Interviewer: What is the starting design, and how does it sit on the target?

The target is a KaiC domain-containing protein from Archaeoglobi: MKLVKTGILPLDTQLGGGMPAGSVVSVFEEPGAGADVLSYHFTVEGATHGENVFYLATDDSSEEIREYINLYFDLDEAVWENITLLSLRASMQQEEGEKDAKDFLRKTIYDPIGGIKTILSHEEFERVVINNFTYFLANYPIEDVIALIDVLSNYAKRNQSVVMLLVTKGMFDPRTETTVKHYSDGVIELTLKEVENEVQRRLKVVKFKGILVPKAILRYELTDKGIKMESVMRVL

The starting design is a 75-residue minibinder: MEEVIKVVEELKEKFEKHIGSSNIFYSHVFQLYYKKIYKAALNGEDERAKELLEKLREFVDAAIEVAEEIERERQ

Folding the sequences together gives this model.
């Protein structure tokens, strides 16, 4: 079984070396927990090892995502060539004052499900990131979202890749969240907990098909070098 | 080889007219083929360039058909 590393050693150790290739993993985060930074680690781990990565942003421009990644990682242009970074957000350099053109763009740009299928039918990626999958839950009927997850799952299996979906917790009813988790091969939860006047960030692997369910909750910090995760040994 | 490049540039004009650069997904796929075709041409790989050109033509035609269907449904 091929394993795809997150690039965060304590997490990869807990996963038994990484995530099984052919998996869709959903990352449910409380706001501020740093799921985006986790996705940067995942992206950089692949790109620095010559893997092709598709990174789709919904809430930030591609220029902003590149800047955020550069806050934590000093990547040269050769590594960036391995990253296909697209965004549904317009940058400051894009066209303005185009009301009728904006409606046309909304229709062509805002068939993002069709756009994802198009990209994936013409390119092979070892890693796919959708930051933030919440966009699709908010803008499409649940049956279309389930169909998209199925497309991503089949793509992952065919290409022996891992697809990472970021989801913001608490924006949808529990049935909707359970539905996404059910159709995911792996589920990671990122939470914030106040302990002794500090806010602790905690990661839990809720499930991952093909590996043993981990018992430990991992604590981590968001630093200027990205996620710094504590090593935790647990006796079974 | 010059013939392949001429057709690529014709496909570029056709794509920009009917689709435009604002569709980030289609634009990415177009540029993917565009760069590969020019690279193959510079390397003298005529058969590879022609194969890629055929794939690009198929993509452009399919993308325009989808765009025209959407436009009809809006009117």

Designer: Every structure and outcome here is computed, with nothing measured in a lab. The binder docks mainly through helix 2. Its Phe25 sits among target Leu56, Leu88, Pro112, Gly115 and Ile119, with Ile24 against target Ser87 and Tyr26 against target Thr118. Binder His28, Val29 and Leu32 continue that face, while Tyr33 and helix 3's Phe59 meet target His122. Each trial edits the best design so far, the template.

Interviewer: Does I24P+F25S+I70V+R74A strengthen binding?

Designer: No, predicted binding gets far weaker, and no reliable pose emerges. Binder Ile70 and Arg74 have no steady contacts to lose, so helix 2 is the likelier cause: serine cannot fill Phe25's hydrophobic pocket, and proline constrains the backbone.

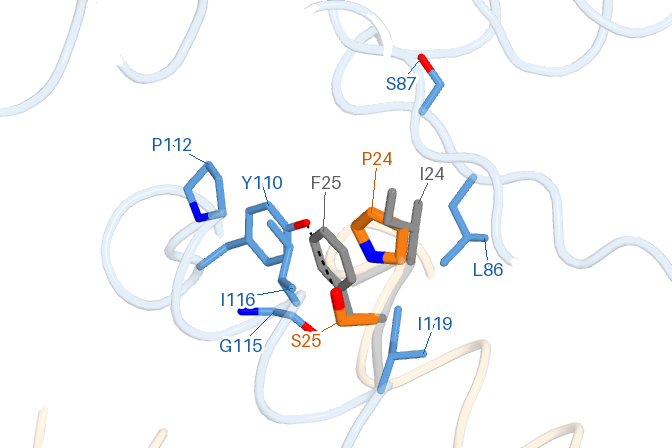
F25S and I24P near target Ser87, Pro112 and Ile119, with old side chains gray, new ones orange and target residues blue. Dashes in these pictures mark polar contacts in a single prediction; the description keeps to bonds found in a majority of the models.

Interviewer: If H28T were built, would it beat the template?

Designer: Most likely, yes; it is predicted to bind better and becomes the template. Binder His28 touches target Thr84, Leu86 and Ile119 and hydrogen-bonds to Glu123, whereas threonine keeps only Ile119. The pose shifts, bringing binder Ile24 and Phe25 onto target Leu86 and binder Leu32 onto target Thr84, while Phe25 leaves target Leu56. The smaller side chain may let its neighbours settle against the target's strand.

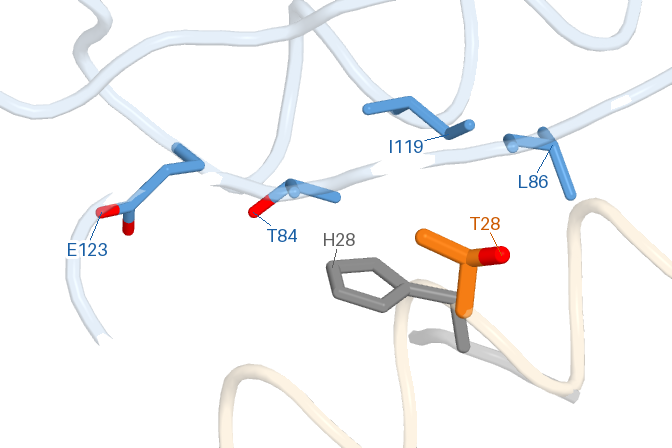
H28T beside target Thr84, Leu86, Ile119 and Glu123.

Interviewer: Is Y33F worth pursuing?

Designer: No, it is predicted to bind worse. Binder Tyr33 both packs against target His122 and hydrogen-bonds to it. Phenylalanine keeps the packing but lacks the hydroxyl, which suggests that the hydrogen bond matters.

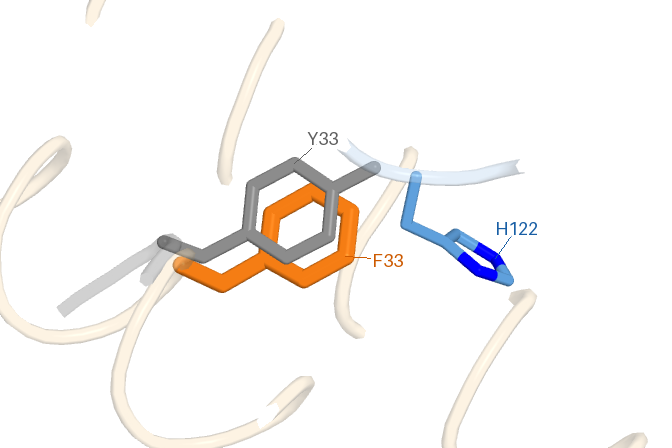
Y33F beside target His122.

Interviewer: Does L32I+R74I reduce affinity?

Designer: No, it raises predicted affinity, and both edits enter the template. Binder Ile32 touches target Thr84 and Glu123, just as leucine does. On helix 3, Arg74 only grazes target Ile109, while Ile74 rests against target Lys102 and Leu105. Either edit could supply the gain.

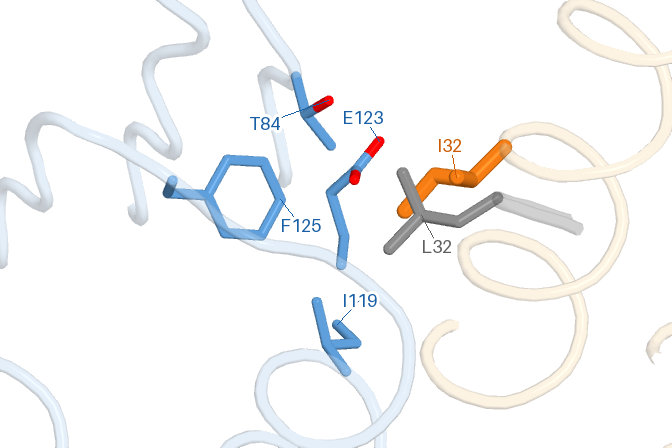
L32I among target Thr84, Ile119, Glu123 and Phe125.

Interviewer: How does N23G+I24V+E71L+I74V change affinity?

Designer: The prediction is that it lowers it. Glycine in the binder's loop gives up Asn23's contact with target Tyr110, and Val24 trades target Leu88 for Tyr110. Binder Leu71 touches target Ala101 in place of a salt bridge to Arg106, and Val74 moves to target Phe104. No single loss can be blamed.

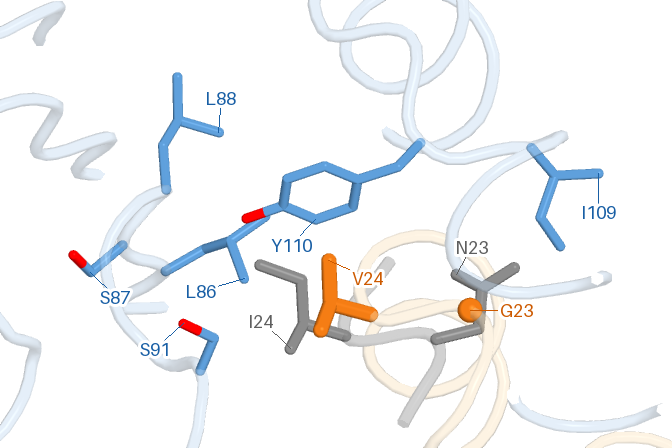
I24V and N23G near target Leu86, Leu88, Ile109 and Tyr110.

Interviewer: Does I74A strengthen binding?

Designer: No, predicted binding stays about the same, so the template keeps Ile74. Alanine loses the contacts with target Lys102 and Leu105 at no evident cost. The earlier gain may therefore come from binder Ile32 or from removing Arg74.

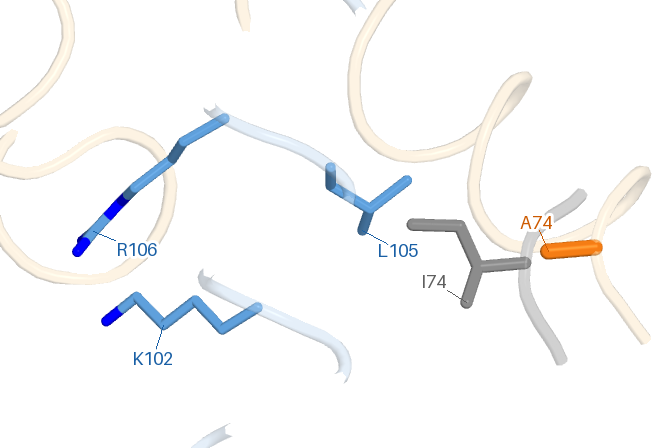
I74A near target Lys102, Leu105 and Arg106.

Interviewer: Would F25Y+I74A, once built, beat the template?

Designer: Probably not; they are predicted to be even, and the template stays. Binder Tyr25 keeps the pocket contacts and adds target Tyr110 and Asp111, while Ala74 just brushes target Leu105. Losses elsewhere, including binder Glu71's salt bridge and Ile24's contact with target Leu88, may offset the additions. The pocket seems to accept either ring here.

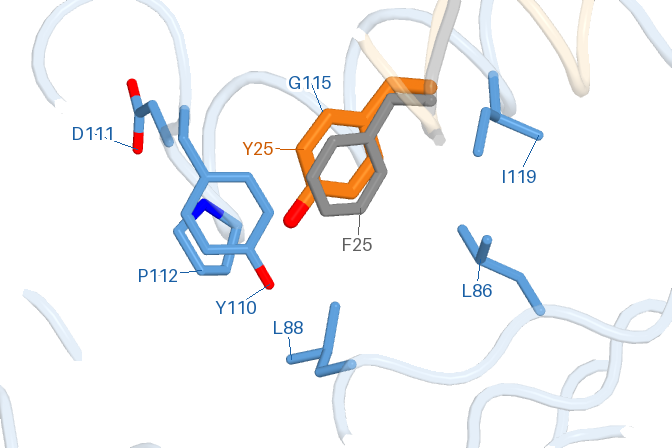
F25Y among target Leu86, Leu88, Tyr110, Asp111 and Pro112.

Interviewer: Is Y33L worth pursuing?

Designer: No, modelled binding is worse. Leucine still touches target His122 but cannot hydrogen-bond through its side chain, and binder Tyr26 leaves target Thr118. A new hydrogen bond from binder Lys36 to the backbone of target His122 apparently fails to compensate.

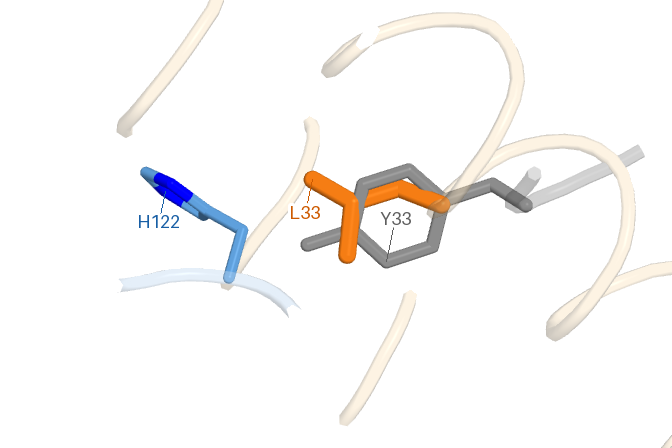
Y33L beside target His122.

Interviewer: Does I19V+K50R+A67I+E71K reduce affinity?

Designer: No, computed affinity rises, and all four edits join the template. Binder positions 19 and 50 make no steady target contact before or after. Ile67 gains a light touch on target Leu105 and Ile109, and Lys71 lies against target Leu105, replacing the salt bridge to Arg106. Binder Asn23 moves to target Ile109, Phe25 adds target Asp111, and Ile74 reaches target Phe104. Better nonpolar packing along helix 3 is plausible, though no edit is isolated.

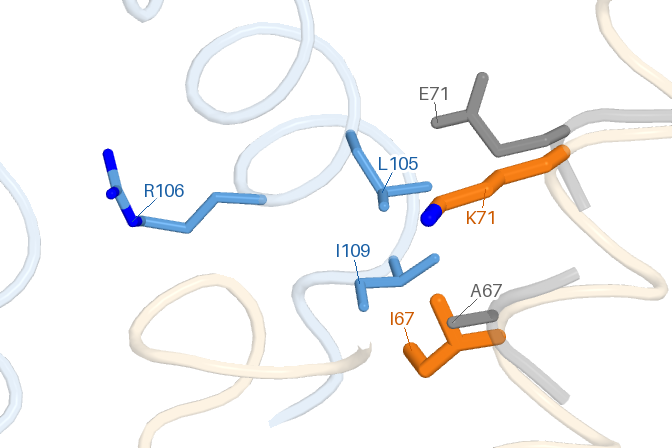
E71K and A67I near target Leu105, Arg106 and Ile109.

Interviewer: How does Y26E+T28V+I32K+I74L change affinity?

Designer: It is expected to lower it sharply. Binder Glu26 loses tyrosine's contact with target Thr118, and Val28 switches from target Ile119 to Leu86. Binder Lys32 hydrogen-bonds to target Thr84 instead of packing there, while Leu74 stays on target Phe104. Two new charges may suit this largely nonpolar binder face poorly.

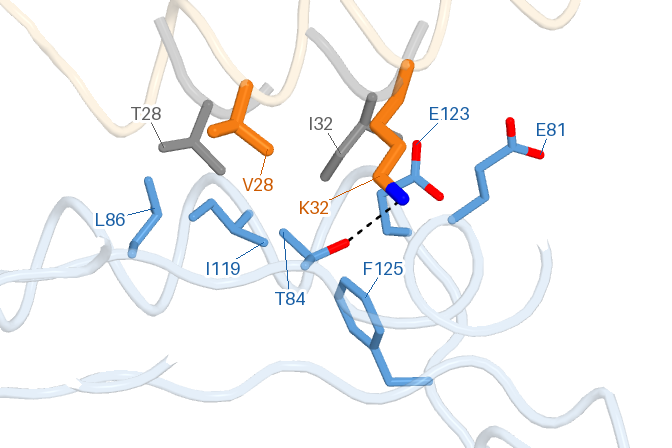
I32K and T28V near target Thr84, Leu86, Ile119 and Glu123.

Interviewer: Does I24A+F25Y+F59H+K71N strengthen binding?

Designer: No, predicted binding is far weaker. The pose shifts, with binder Ala24 only skimming the target's strand and Tyr25 touching just target Tyr110 and Gly115. Binder His59 loses target His122, and Asn71 moves from target Leu105 to Lys102. Since Tyr25 is tolerated in an earlier template, the other edits or the combination seem likelier causes.

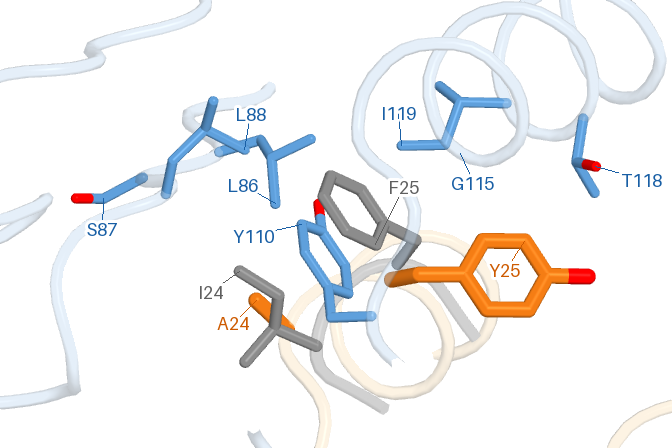
F25Y and I24A near target Leu86, Ser87, Tyr110 and Gly115.

Interviewer: Assuming I24H were built, would it beat the template?

Designer: Probably not; it is predicted to fall far short. Binder Ile24 nestles against target Leu86, Leu88 and Ser91, whereas histidine touches Ala90 and Ser91 and leaves both leucines. The polar ring seems a poor match for that hydrophobic patch, despite new contacts along helix 3.

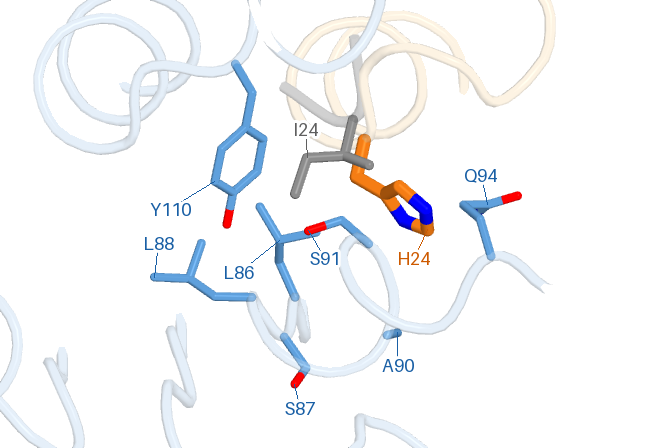
I24H near target Leu86, Leu88, Ala90 and Ser91.

Interviewer: Is S22Y+I24Q+Y33M+F59L worth pursuing?

Designer: No, it is modelled to bind far worse. In the binder's loop, Tyr22 adds target Lys102, but Gln24 keeps only target Leu86. Binder Met33 loses the hydrogen bond to target His122, and Leu59 no longer holds that residue. Both ends of the helix 2 interface probably suffer.

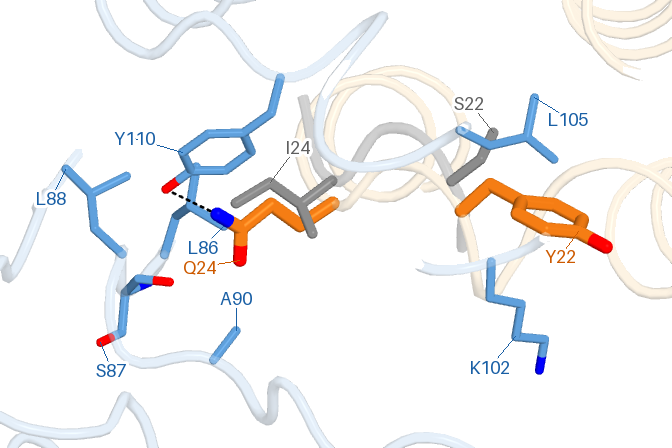
I24Q and S22Y near target Leu86, Leu88, Lys102 and Leu105.

Interviewer: Does N23H+I32M reduce affinity?

Designer: Yes, predicted affinity drops. Binder Met32 adds target Ile119 and Phe125, but His23 only grazes target Ile109, where asparagine packs. Binder Phe25 also leaves target Asp111, and Lys36 stops packing against target Glu123. Those losses may outweigh methionine's longer reach.

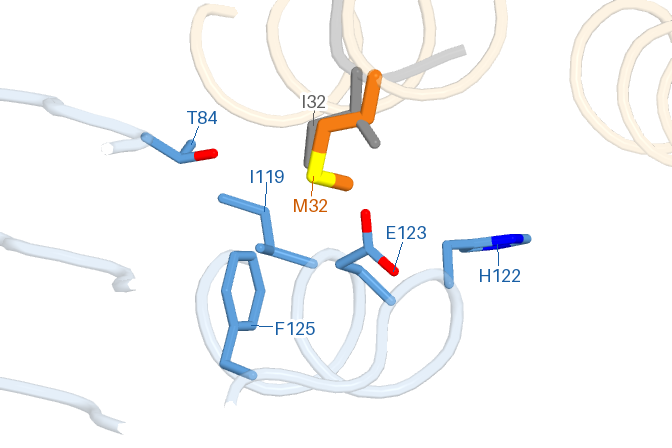
I32M among target Thr84, Ile119, Glu123 and Phe125.

Interviewer: How does S22Y+Y26G+I32D+I67F change affinity?

Designer: It lowers predicted affinity greatly. With no dependable pose, the new contacts are unknown. Binder Asp32 would put a negative charge beside target Glu123, and Gly26 removes the ring that meets target Thr118 and may loosen helix 2. Added bulk at binder positions 22 and 67 could also crowd target Leu105.

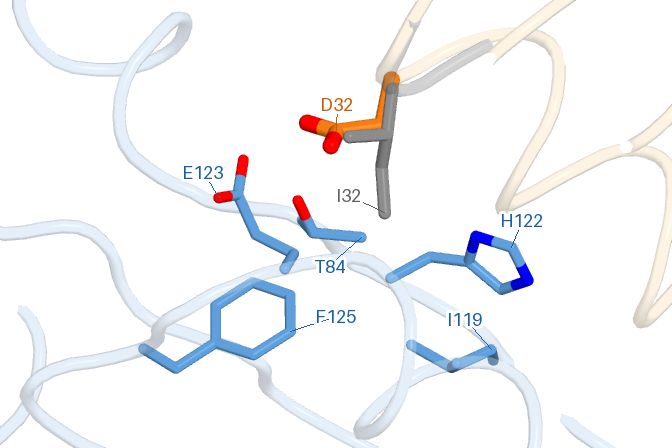
I32D laid onto the template's pose, near target Thr84, Ile119 and Glu123.

Interviewer: Does E16F+N23T+I32N+F59P strengthen binding?

Designer: No, computed binding is far weaker, and the binder cannot be placed reliably. Proline removes Phe59's ring from target His122 and probably disrupts helix 3, while Asn32 makes a packing position polar. Binder Thr23 alters a residue that touches target Ile109, and Glu16 has no steady contact to lose. Their effects cannot be separated.

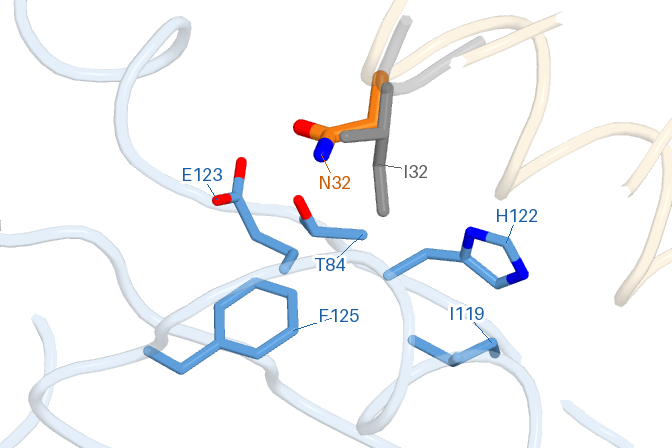
I32N laid onto the template's pose, near target Thr84, Ile119 and Glu123.

Interviewer: If Y33W were built, would it beat the template?

Designer: Probably not; it is predicted to fall short. Tryptophan keeps a hydrogen bond to target His122 but loses the packing there. Binder Ile24 and Lys36 also stop packing against target Leu88 and Glu123, respectively. The hydrogen bond alone appears insufficient without tyrosine's fit.

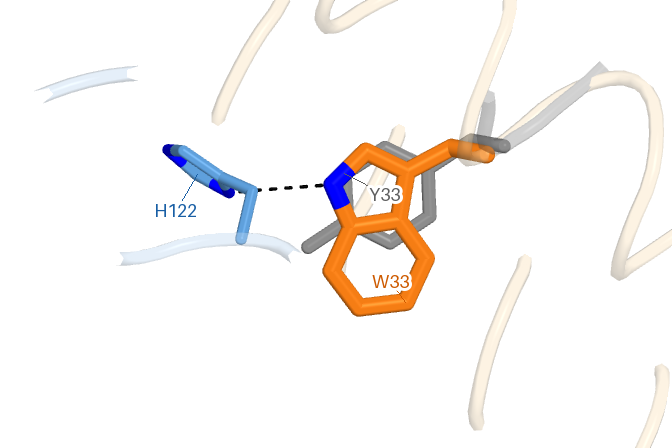
Y33W beside target His122.

Interviewer: Is F25L+Y33R+K36A+I74A worth pursuing?

Designer: No, it is expected to bind far worse, and no trustworthy pose results. The edits remove binder Phe25's ring from its pocket, Tyr33's pairing with target His122, and Lys36's salt bridge to target Glu123. I74A alone is neutral in an earlier template, so the helix 2 edits are the likelier causes.

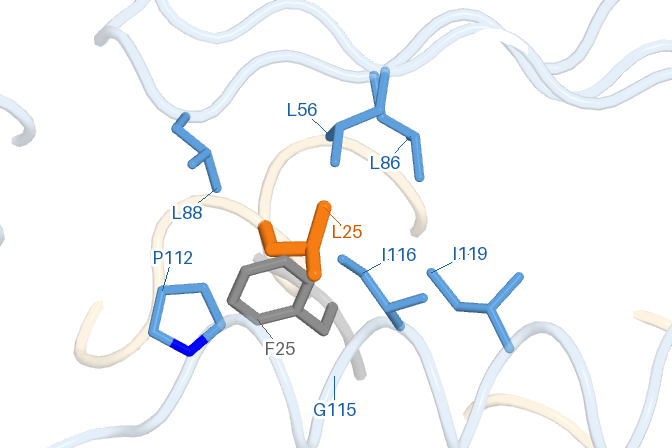
F25L near target Leu86, Leu88, Pro112 and Ile119.

Interviewer: Which design comes out best?

Designer: The one carrying I19V+H28T+L32I+K50R+A67I+E71K+R74I, which has a confidently modelled interface and is predicted to bind far better than the start.

Its sequence is: MEEVIKVVEELKEKFEKHVGSSNIFYSTVFQIYYKKIYKAALNGEDERARELLEKLREFVDAAIEVIEEIKREIQ

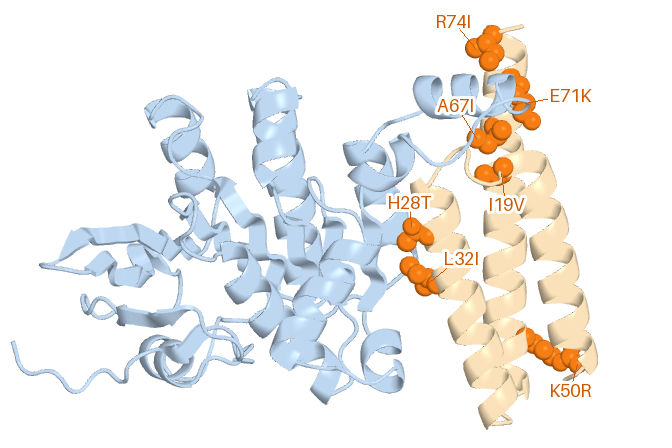
The final complex, with the target pale blue, the binder pale orange and side chains that differ from the start as orange spheres.

Interviewer: What does this target want from a binder?

Designer: The predictions favor a mostly hydrophobic face on helix 2. They put an aliphatic isoleucine at binder position 24, against target Leu86 and Leu88, and an aromatic ring at 25, between those leucines and target Pro112, Gly115 and Ile119. They prefer compact threonine to histidine at 28. At 33 they favor tyrosine, the only residue tried that is seen both to pack against target His122 and to hydrogen-bond to it.

Support is less direct, coming from combined edits, for binder Tyr26 on target Thr118, Ile32 and Lys36 by target Glu123, and Phe59 on target His122. The same holds for helix 3 packing around target Leu105, although binder position 74 tolerates alanine.

The predictions argue against histidine at binder position 24 and against replacing Tyr33. More tentatively, they disfavor other small or polar residues at 24, losing the ring at 25, charged or polar residues at 32, and proline or glycine in the contacting helices.